Researcher: This site on the bacterial transcriptional regulator MraZ mixes acidic and basic side chains with small nonpolar patches, across helices and loops. How does an antibody Fv cover such a surface without burying unpaired charges?

The target is: MEDNAFTGAYSYNLDEKGRLMLPARLRVALSDTRLVLTCAIESCLWVFPRAQWDRFSSQISARASLFHAPSRAVLRRLIAPAQEVELDRAWRLFIPPSLREYAALEKDCLILGLSHCLEIWDRARYRAYLAESEADFRAGTETLQDLCL

The starting Fv is: VH: EVQLQESGPSLVKPSQTLSLTCSVTGDSVSDYRWSWIRKFPGNKLEYMGYISYFGDTYYHPSLKSRISITRDTSKNQYYLQLNSVTTEDTATYYCAREQGYYWGQGTSVTVSS VL: DIVLTQSPATLSVTPGDSVSLSCRASQSVRYFLHWYQQKSHESPRLLIKYTFTLQSGIPSRFSGSGSGTDFTLSINSVETEDFGMYFCQQIHSLPYTFGGGTKLEIK

Modelled complex:
């Protein structure tokens, strides 16, 4: 069921071996224990179920030209660092050291469900992101004033 | 309250190894990223490296062949070793916790014959 | 390495003046820029984290602004306790780097 959306914000600790427990509420949206981790646009990690990754990476590859510098930057940032990781029996996700370094992950982490993927943040850096992006949030909410629930 | 205190020799001869200890109180050395920073004469600051929560280390590329950062969780301490020192390693050395930005008082180290 | 260039190197002012200290990065560090104060014989003290955020216990006369490559620390109505060295630090990319410092001194 690839249309089930990831939602929620979950505070979890990485263990000393670099493994992060996947929240139980997110497990039911998974049809496969294989996940793909990569560098996000922000200083955090993106986590995709395998099917979502295949769609995302195919679209990027179809549009990217190796002779176009911005396309190469996208490939080097989003595709090249990507690593497939399988959840273990305890539903823990191993985060490779290079990705921990990219996102500056330490013990205190935050997992965000963002519809088609997850994000993994260092908790302190996410708090800084929220403070930095407050103006963008307020501007965005003005376009939603007519939202009918 | 978190406190960090550097200790070690104030004078080291060229070609020897500089060994410094950071003693931590109010926190566990196993829980955060712990770094070493030094300040040269002339007020230049250099980030030397860290030991992470995971026990992984990072070292400044210019120091990579000579530096070691380790920790001892039973003593709640972490350490700097800098091999083959020269007079250019004369500086005030600080230990620091990255999260919360707690710094030790600093310890002045002179490298001379 | 990302080079941070602070200017001016020395700023001589009278208490009560308002001042701005500049930090310029050789490439974008986005908002990952901290400001420290260091007085003689003391360790560095964090003033501003992540460009804008005042550290707990720091007077509101300090503020930070900027993004990308250009950053400013502002002190509104300098007090005698504010004299000393000021450093910026980027934490965007390893190795993290510091600026060369600005000395704030009494005129």
């Amino acid at each position: 069921m690839e249309d089930n959306a990831f939602t929620g914000a979950y505070s979890y600790n990485l263990d000393e071996k670099g493994r992060l427990m996947l929240p139980a509420r997110l497990r039911v949206a998974l049809s496969d224990t294989r996940l793909v981790l990569t560098c996000a646009i922000e200083s955090c990690l993106w986590v995709f179920p395998r099917a979502q990754w295949d769609r995302f990476s195919s679209q990027i590859s179809a549009r990217a030209s190796l002779f176009h510098a911005p396309s190469r930057a996208v490939l080097r940032r989003l595709i090249a660092p990507a690593q497939e990781v399988e959840l273990d029996r305890a539903w823990r996700l191993f985060i490779p050291p290079s990705l921990r370094e990219y996102a500056a992950l330490e013990k205190d982490c935050l997992i965000l469900g963002l519809s088609h993927c997850l994000e993994i943040w260092d908790r302190a850096r996410y708090r800084a992101y929220l403070a930095e992006s407050e103006a963008d949030f307020r501007a965005g909410t003005e376009t939603l004033q007519d939202l009918c629930l | 309250e978190v406190q960090l205190q550097e200790s070690g020799p104030s004078l080291v001869k060229p070609s020897q190894t500089l060994s410094l200890t950071c003693s931590v109180t109010g926190d566990s050395v196993s829980d955060y990223r712990w770094s070493w920073i030094r300040k040269f004469p002339g007020n230049k600051l250099e980030y030397m490296g860290y030991i992470s929560y995971f026990g992984d280390t990072y070292y400044h590329p210019s120091l990579k062949s000579r530096i070691s950062i380790t920790r001892d969780t039973s003593k709640n301490q972490y350490y700097l070793q800098l091999n083959s020192v020269t007079t250019e390693d004369t500086a005030t050395y600080y230990c620091a916790r990255e999260q919360g930005y707690y710094w030790g008082q600093g310890t002045s180290v002179t490298v001379s014959s | 390495d990302i080079v941070l260039t602070q200017s001016p190197a020395t700023l001589s002012v009278t208490p009560g003046d308002s001042v701005s200290l500049s930090c310029r990065a050789s490439q974008s560090v986005r908002y990952f820029l901290h400001w420290y104060q260091q007085k003689s014989h003391e360790s560095p003290r964090l003033l501003i984290k992540y460009t804008f955020t005042l550290q707990s216990g720091i007077p509101s006369r300090f503020s930070g602004s900027g993004s990308g490559t250009d950053f400013t620390l502002s002190i509104n109505s300098v007090e005698t306790e504010d004299f000393g060295m000021y450093f910026c630090q980027q934490i965007h990319s390893l190795p993290y780097t510091f600026g060369g410092g600005t000395k704030l001194e009494i005129k």

Modeller: Every structure and outcome here is computed, not measured. Numbering runs sequentially along each chain. Binder residues carry VH or VL, and all others belong to MraZ. Each candidate is built on the baseline, the best design so far.

Researcher: Do VH D31E, S52W and F54I with VL Y31I strengthen binding?

Modeller: No, predicted binding weakens. VL Tyr31 lies against Ala128, Tyr129 and Glu132, while the three VH positions have no steady contacts. Losing that ring may matter, but the candidate has no reliable pose to confirm it.

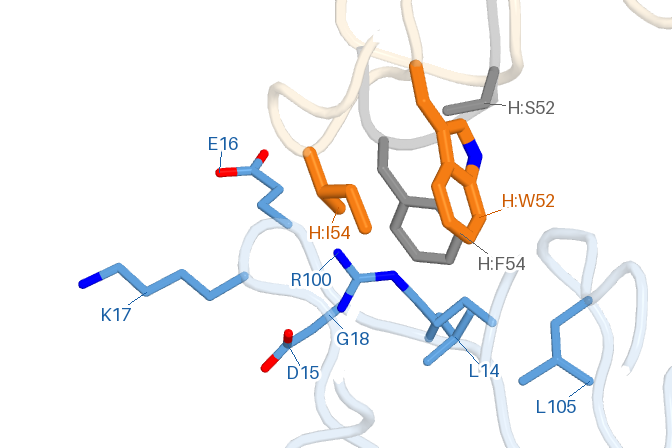
VH F54I and S52W near target Leu14, Glu16 and Arg100, with old side chains gray, new ones orange and target residues blue. These views use one predicted model apiece and draw its polar contacts as dashes; a bond that most other predictions lack is treated as absent in the text.

Researcher: Should I prioritize VH R33N with VL Y31L?

Modeller: No, predicted binding falls sharply. VH Arg33 has no regular partner to lose. Leucine may cover the target helix less well than VL Tyr31, though its placement is uncertain.

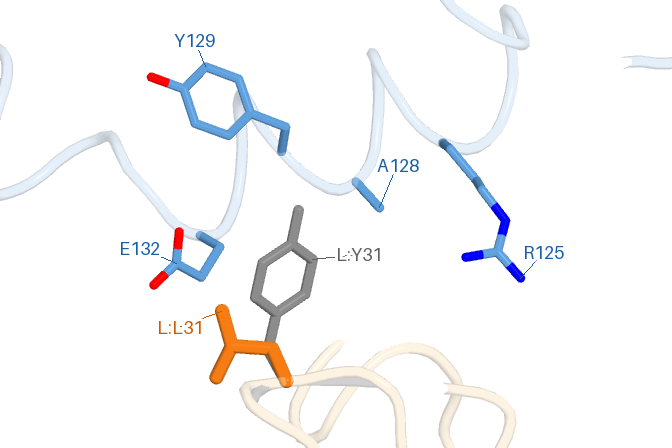
VL Y31L overlaid on the earlier pose beside target Ala128, Tyr129 and Glu132.

Researcher: Does VH Y53Q with VL Y31R disrupt association?

Modeller: Yes, severely, in the prediction. VH Tyr53 makes no steady contact here. Arginine replacing VL Tyr31 could in principle pair with Glu132, but no dependable pose supports that.

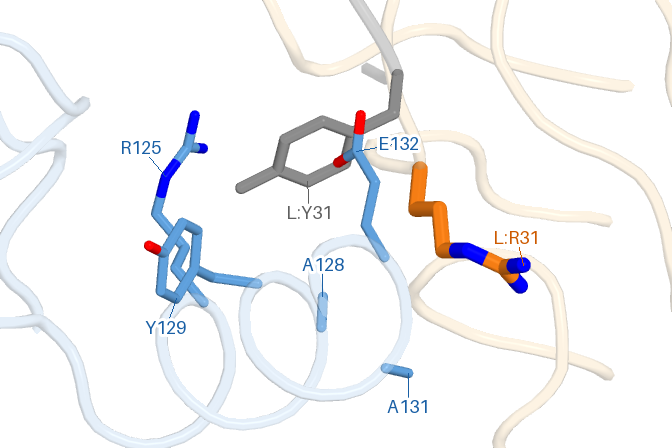
VL Y31R near target Arg125, Tyr129 and Glu132.

Researcher: Claim: VH R33E and F54N with VL R30H and Y50I make a better binder. Agree or disagree?

Modeller: Disagree; it is predicted to bind far worse, with no clear pose. VL Arg30 forms a salt bridge to Glu42 that a mostly neutral histidine is unlikely to keep. VL Tyr50, which grazes Arg125 and Ala128, also goes, so no single cause stands out.

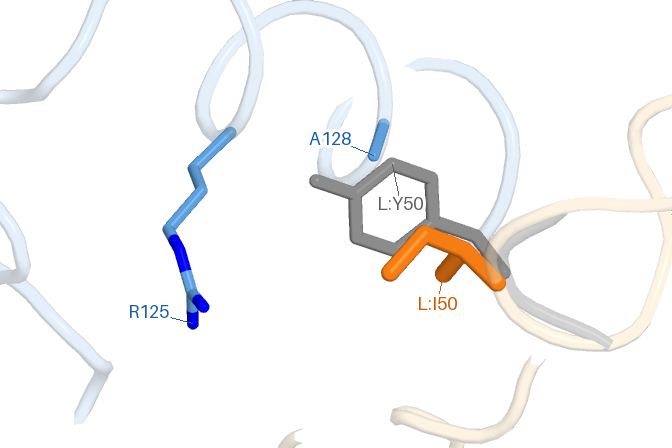
VL Y50I overlaid on the earlier pose beside target Arg125 and Ala128.

Researcher: How do VH V29I and VL H92N affect the bound state?

Modeller: The modelled bound state is destabilised. Neither original residue steadily touches MraZ and the new pose is uncertain, so contacts don't explain this.

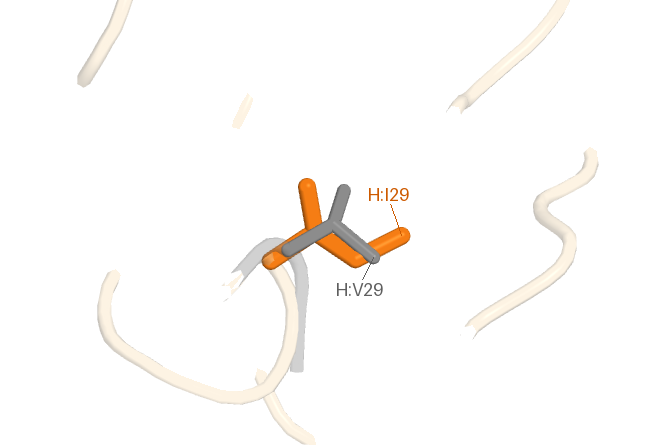
VH V29I overlaid on the earlier pose, with no target residue close enough to draw.

Researcher: Is the version with VL R30Y and F52S a better binder than the baseline?

Modeller: Yes, it is predicted to be far better, and both mutations carry forward. VL Tyr30 gives up the Glu42 salt bridge and finds no steady partner. VL Ser52 hydrogen-bonds to Glu132, where phenylalanine had no lasting contact. A small hydroxyl plausibly suits that carboxylate, though neither mutation is tested alone. In this pose, VH also engages the target loops around Leu14 and Glu106.

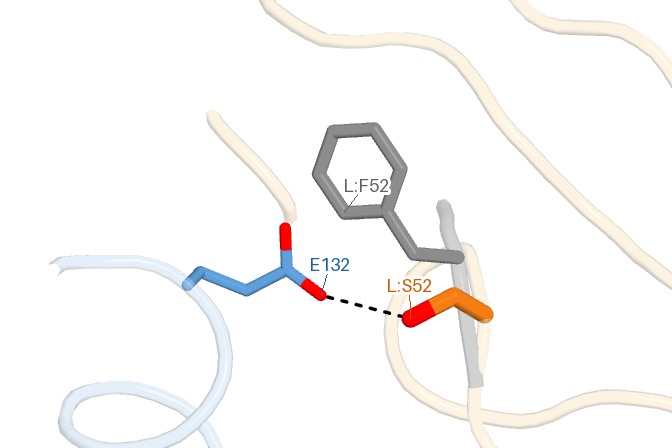
VL F52S beside target Glu132.

Researcher: Do VH Y50H, Y53W, F54R and Y58W bring stronger binding than this baseline?

Modeller: No, predicted binding is much weaker, without a trustworthy pose. VH Tyr53 hydrogen-bonds to the Leu14 backbone, and VH Phe54 nestles among Leu14, Glu16, Gly18, Arg100, Leu105 and Glu106. A bulkier ring and a positive charge near Arg100 may fit poorly. VH Tyr50 and Tyr58 only brush Glu101.

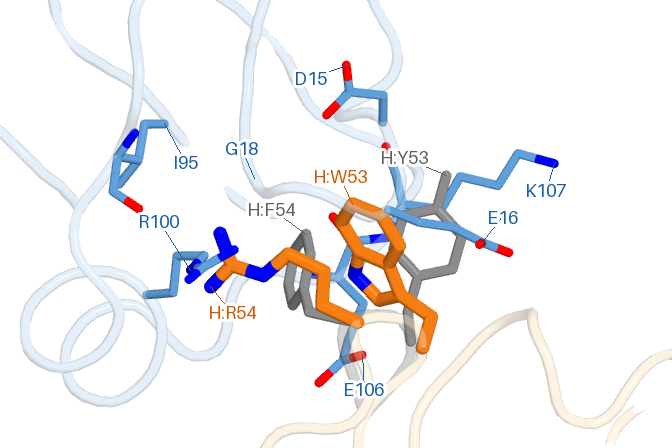
VH Y53W and F54R overlaid on the earlier pose near target Glu16, Arg100 and Glu106.

Researcher: Is VH S52K with F54Y worth prioritizing?

Modeller: No, expected binding drops steeply, and the pose is unresolved. VH Ser52 just reaches Glu106. Lysine offers a complementary charge but may be too long, or tyrosine's hydroxyl may crowd the niche of VH Phe54.

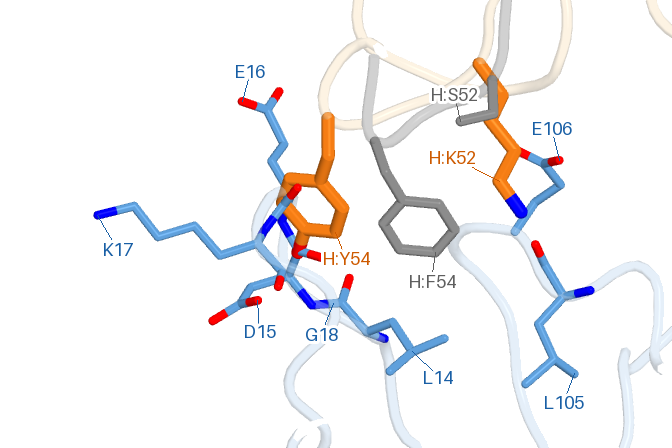
VH F54Y and S52K overlaid on the earlier pose near target Leu14, Leu105 and Glu106.

Researcher: Do VH R33N and F54M with VL Y31W and Y96F disrupt association?

Modeller: Yes, modelled association suffers badly, leaving no convincing pose. VH Arg33 now forms a salt bridge with Glu106, which asparagine cannot replace. The packing rings of VH Phe54 and VL Tyr31 also change, as does VL Tyr96 at the edge of Arg125, so the cost may be shared.

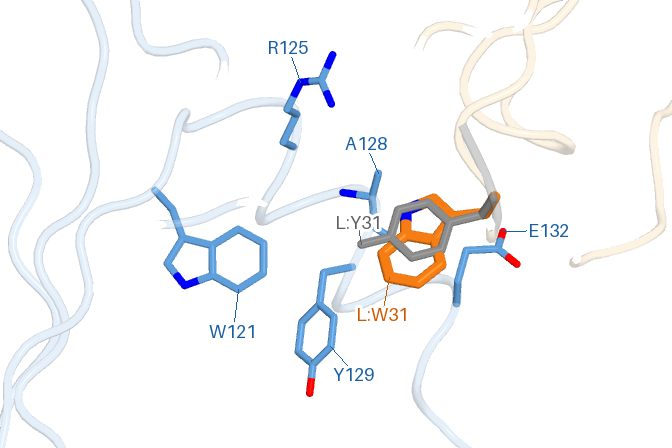
VL Y31W overlaid on the earlier pose near target Trp121, Tyr129 and Glu132.

Researcher: Suppose I claim that VH D31G and S52R with VL F32Y and Y50F improve binding. Do you agree?

Modeller: I disagree; computed binding is far worse. Glycine cannot keep the salt bridge from VH Asp31 to Lys107, and arginine adds bulk at VH position 52. VL Phe32 and Tyr50 both rest against Arg125, so altering their hydroxyl pattern might disturb it, but the new contacts are unknown.

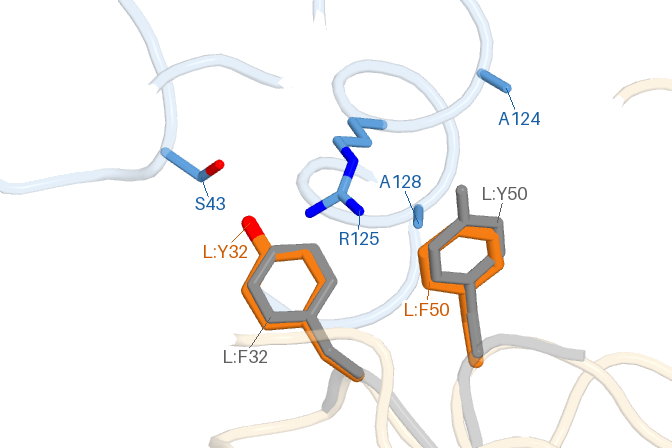
VL Y50F and F32Y overlaid on the earlier pose near target Ser43, Arg125 and Ala128.

Researcher: How would you characterise the impact of VH Y32R and Q99E with VL Y30R and Y31V?

Modeller: The predicted bound state is stabilised, and all four join the baseline. Two previously idle positions gain salt bridges: VH Glu99 with Arg125, and VL Arg30 with Glu132 rather than its original partner, Glu42. VL Arg30 also leans on Tyr129, which the smaller VL Val31 releases while keeping Ala128 and Glu132, so valine may be making room. VH Arg32, like the tyrosine before it, only skims Glu106.

Elsewhere, VH Arg33 gains hydrogen bonds to the Ala104 backbone and, through its own backbone, to Glu106, while VL Tyr50 picks up Ala124. The bridge from VH Asp31 to Lys107 and the packing of VL Phe32 against Ser43 are lost. The new charge pairs plausibly outweigh these losses, but no mutation earns the credit alone.

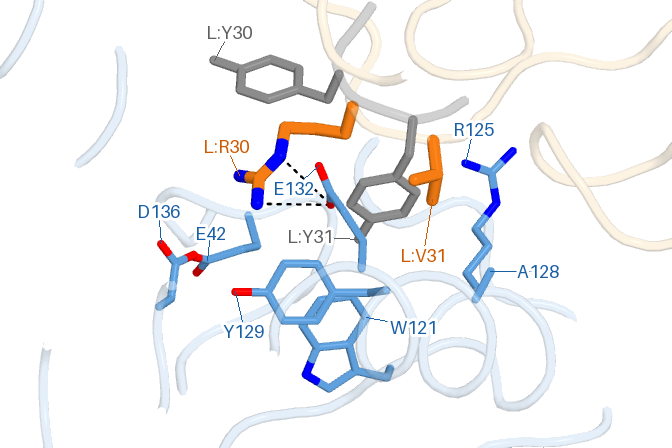
VL Y31V and Y30R near target Glu42, Ala128, Tyr129 and Glu132.

Researcher: Could you check whether VH Y50S with Y58R beats that baseline?

Modeller: It is a much poorer binder in the prediction. Both tyrosines lightly touch Glu101. VH Ser50 loses that contact, while VH Arg58 forms a salt bridge with Glu106. However, VH Arg33 loses both of its new hydrogen bonds, and the VH Tyr53 backbone loses one to Glu106. The added bridge seems a poor trade for that network.

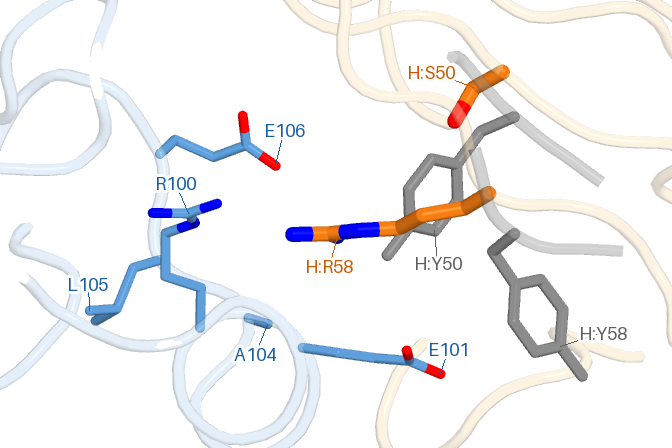
VH Y58R and Y50S near target Glu101, Ala104 and Glu106.

Researcher: Do VH R32S and F54D with VL F32Q and H92N give stronger binding?

Modeller: No, predicted binding weakens greatly, with no settled pose. Replacing VH Phe54 with aspartate would put negative charge near Glu16 and Glu106, and VL Phe32 would no longer offer Arg125 a ring. VH Arg32 and VL His92 have only marginal contacts to lose.

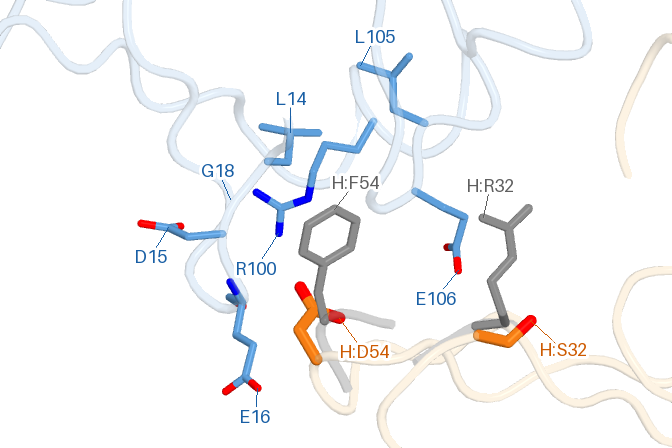
VH F54D and R32S overlaid on the earlier pose near target Glu16, Arg100 and Glu106.

Researcher: Should VH Y58N with VL Y50K be a priority?

Modeller: No, computed binding falls a long way. VH Tyr58 merely grazes Glu101, but VL Tyr50 covers Ala124 and Ala128. Lysine probably suits those methyl groups poorly and could repel Arg125, although its position is unresolved.

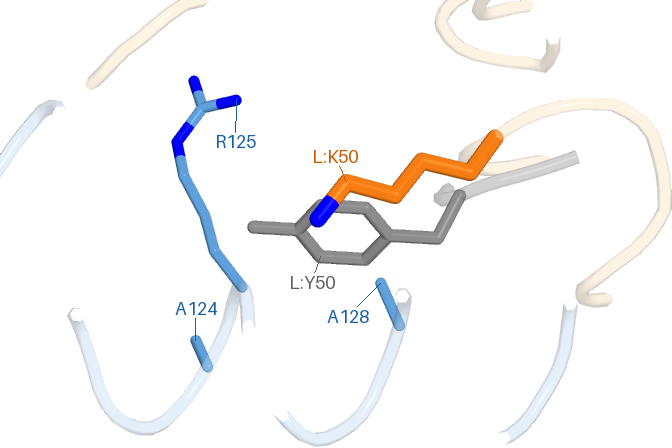
VL Y50K beside target Ala124, Arg125 and Ala128.

Researcher: Does VH S52K with VL R30K, V31Y and L94R disrupt association?

Modeller: Yes, heavily, by prediction, and no reliable pose emerges. The VL mutations alter the pair contacting Glu132 and remove the leucine lying against Glu101. Lysine again replaces VH Ser52 near Glu106. Placing positive charges near glutamates appears insufficient, perhaps because shape also matters.

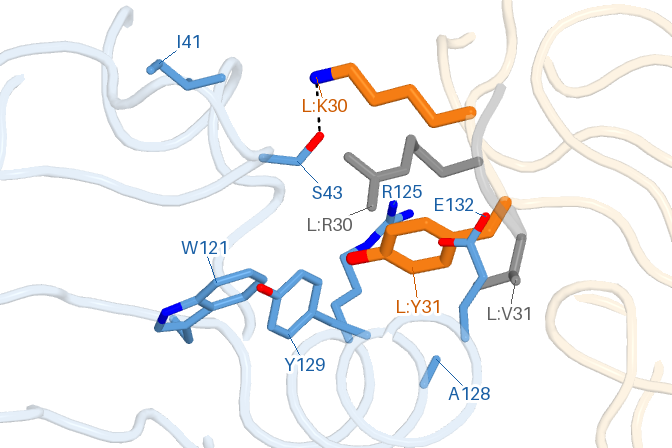
VL V31Y and R30K near target Ala128, Tyr129 and Glu132.

Researcher: Claim: VH F54Y with VL V31W improves on the baseline. Agree or disagree?

Modeller: Disagree; it is expected to bind far worse. VH Tyr54 hydrogen-bonds to the Leu105 backbone but stops packing against Gly18 and Leu105. VL Trp31 trades Ala128 for Tyr129. VH Asp31 regains Lys107, yet VH Asp56 loses its salt bridge to Arg100, and VH Arg33 loses its Ala104 bond and Glu106 packing. The larger side chains may displace their neighbours.

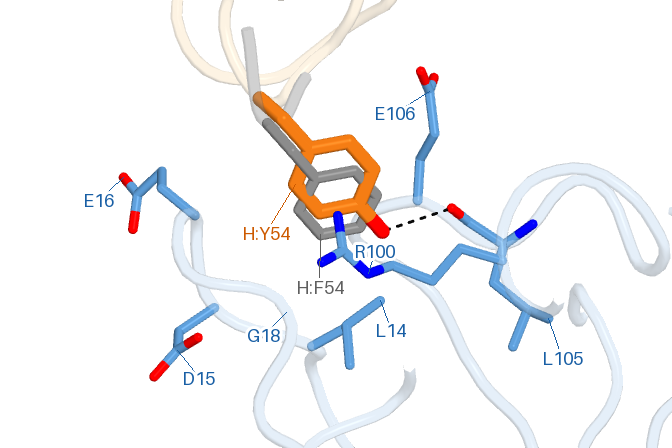
VH F54Y among target Leu14, Gly18, Arg100 and Leu105.

Researcher: Which design comes out best?

Modeller: The one carrying VH Y32R and Q99E with VL Y31V and F52S. Its predicted binding is far better than the starting design's, with moderate confidence in the interface.

Its sequence is: VH: EVQLQESGPSLVKPSQTLSLTCSVTGDSVSDRRWSWIRKFPGNKLEYMGYISYFGDTYYHPSLKSRISITRDTSKNQYYLQLNSVTTEDTATYYCAREEGYYWGQGTSVTVSS VL: DIVLTQSPATLSVTPGDSVSLSCRASQSVRVFLHWYQQKSHESPRLLIKYTSTLQSGIPSRFSGSGSGTDFTLSINSVETEDFGMYFCQQIHSLPYTFGGGTKLEIK

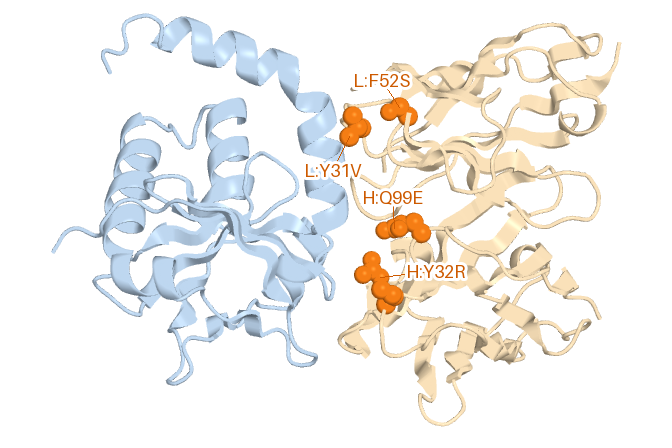
The final complex, with MraZ pale blue, the binder pale orange and side chains that differ from the start as orange spheres.

Researcher: What does this target want from a binder?

Modeller: At the target loops, the predictions favor aromatic VH Tyr53 and Phe54, flanked by basic VH Arg33 for Glu106 and acidic VH Asp56 for Arg100. Nonpolar VL Leu94 rests against Glu101.

Along the helix, they favor surrounding Arg125 with acidic VH Glu99, the ring of VL Phe32, and hydrogen bonds from VL Tyr96 and the VL Ile91 backbone. VL Tyr50 covers the two alanines, while VL Arg30 pairs with Glu132 beside a compact VL Val31. Small, polar VL Ser52 accompanies the large gain, though its hydrogen bond is not among the final design's main contacts.

They disfavor bulky residues at VH position 52, replacing VH Phe54, and new charge pairs that cost the hydrogen bonds around Glu106. Because every candidate combines mutations, these preferences remain inferences.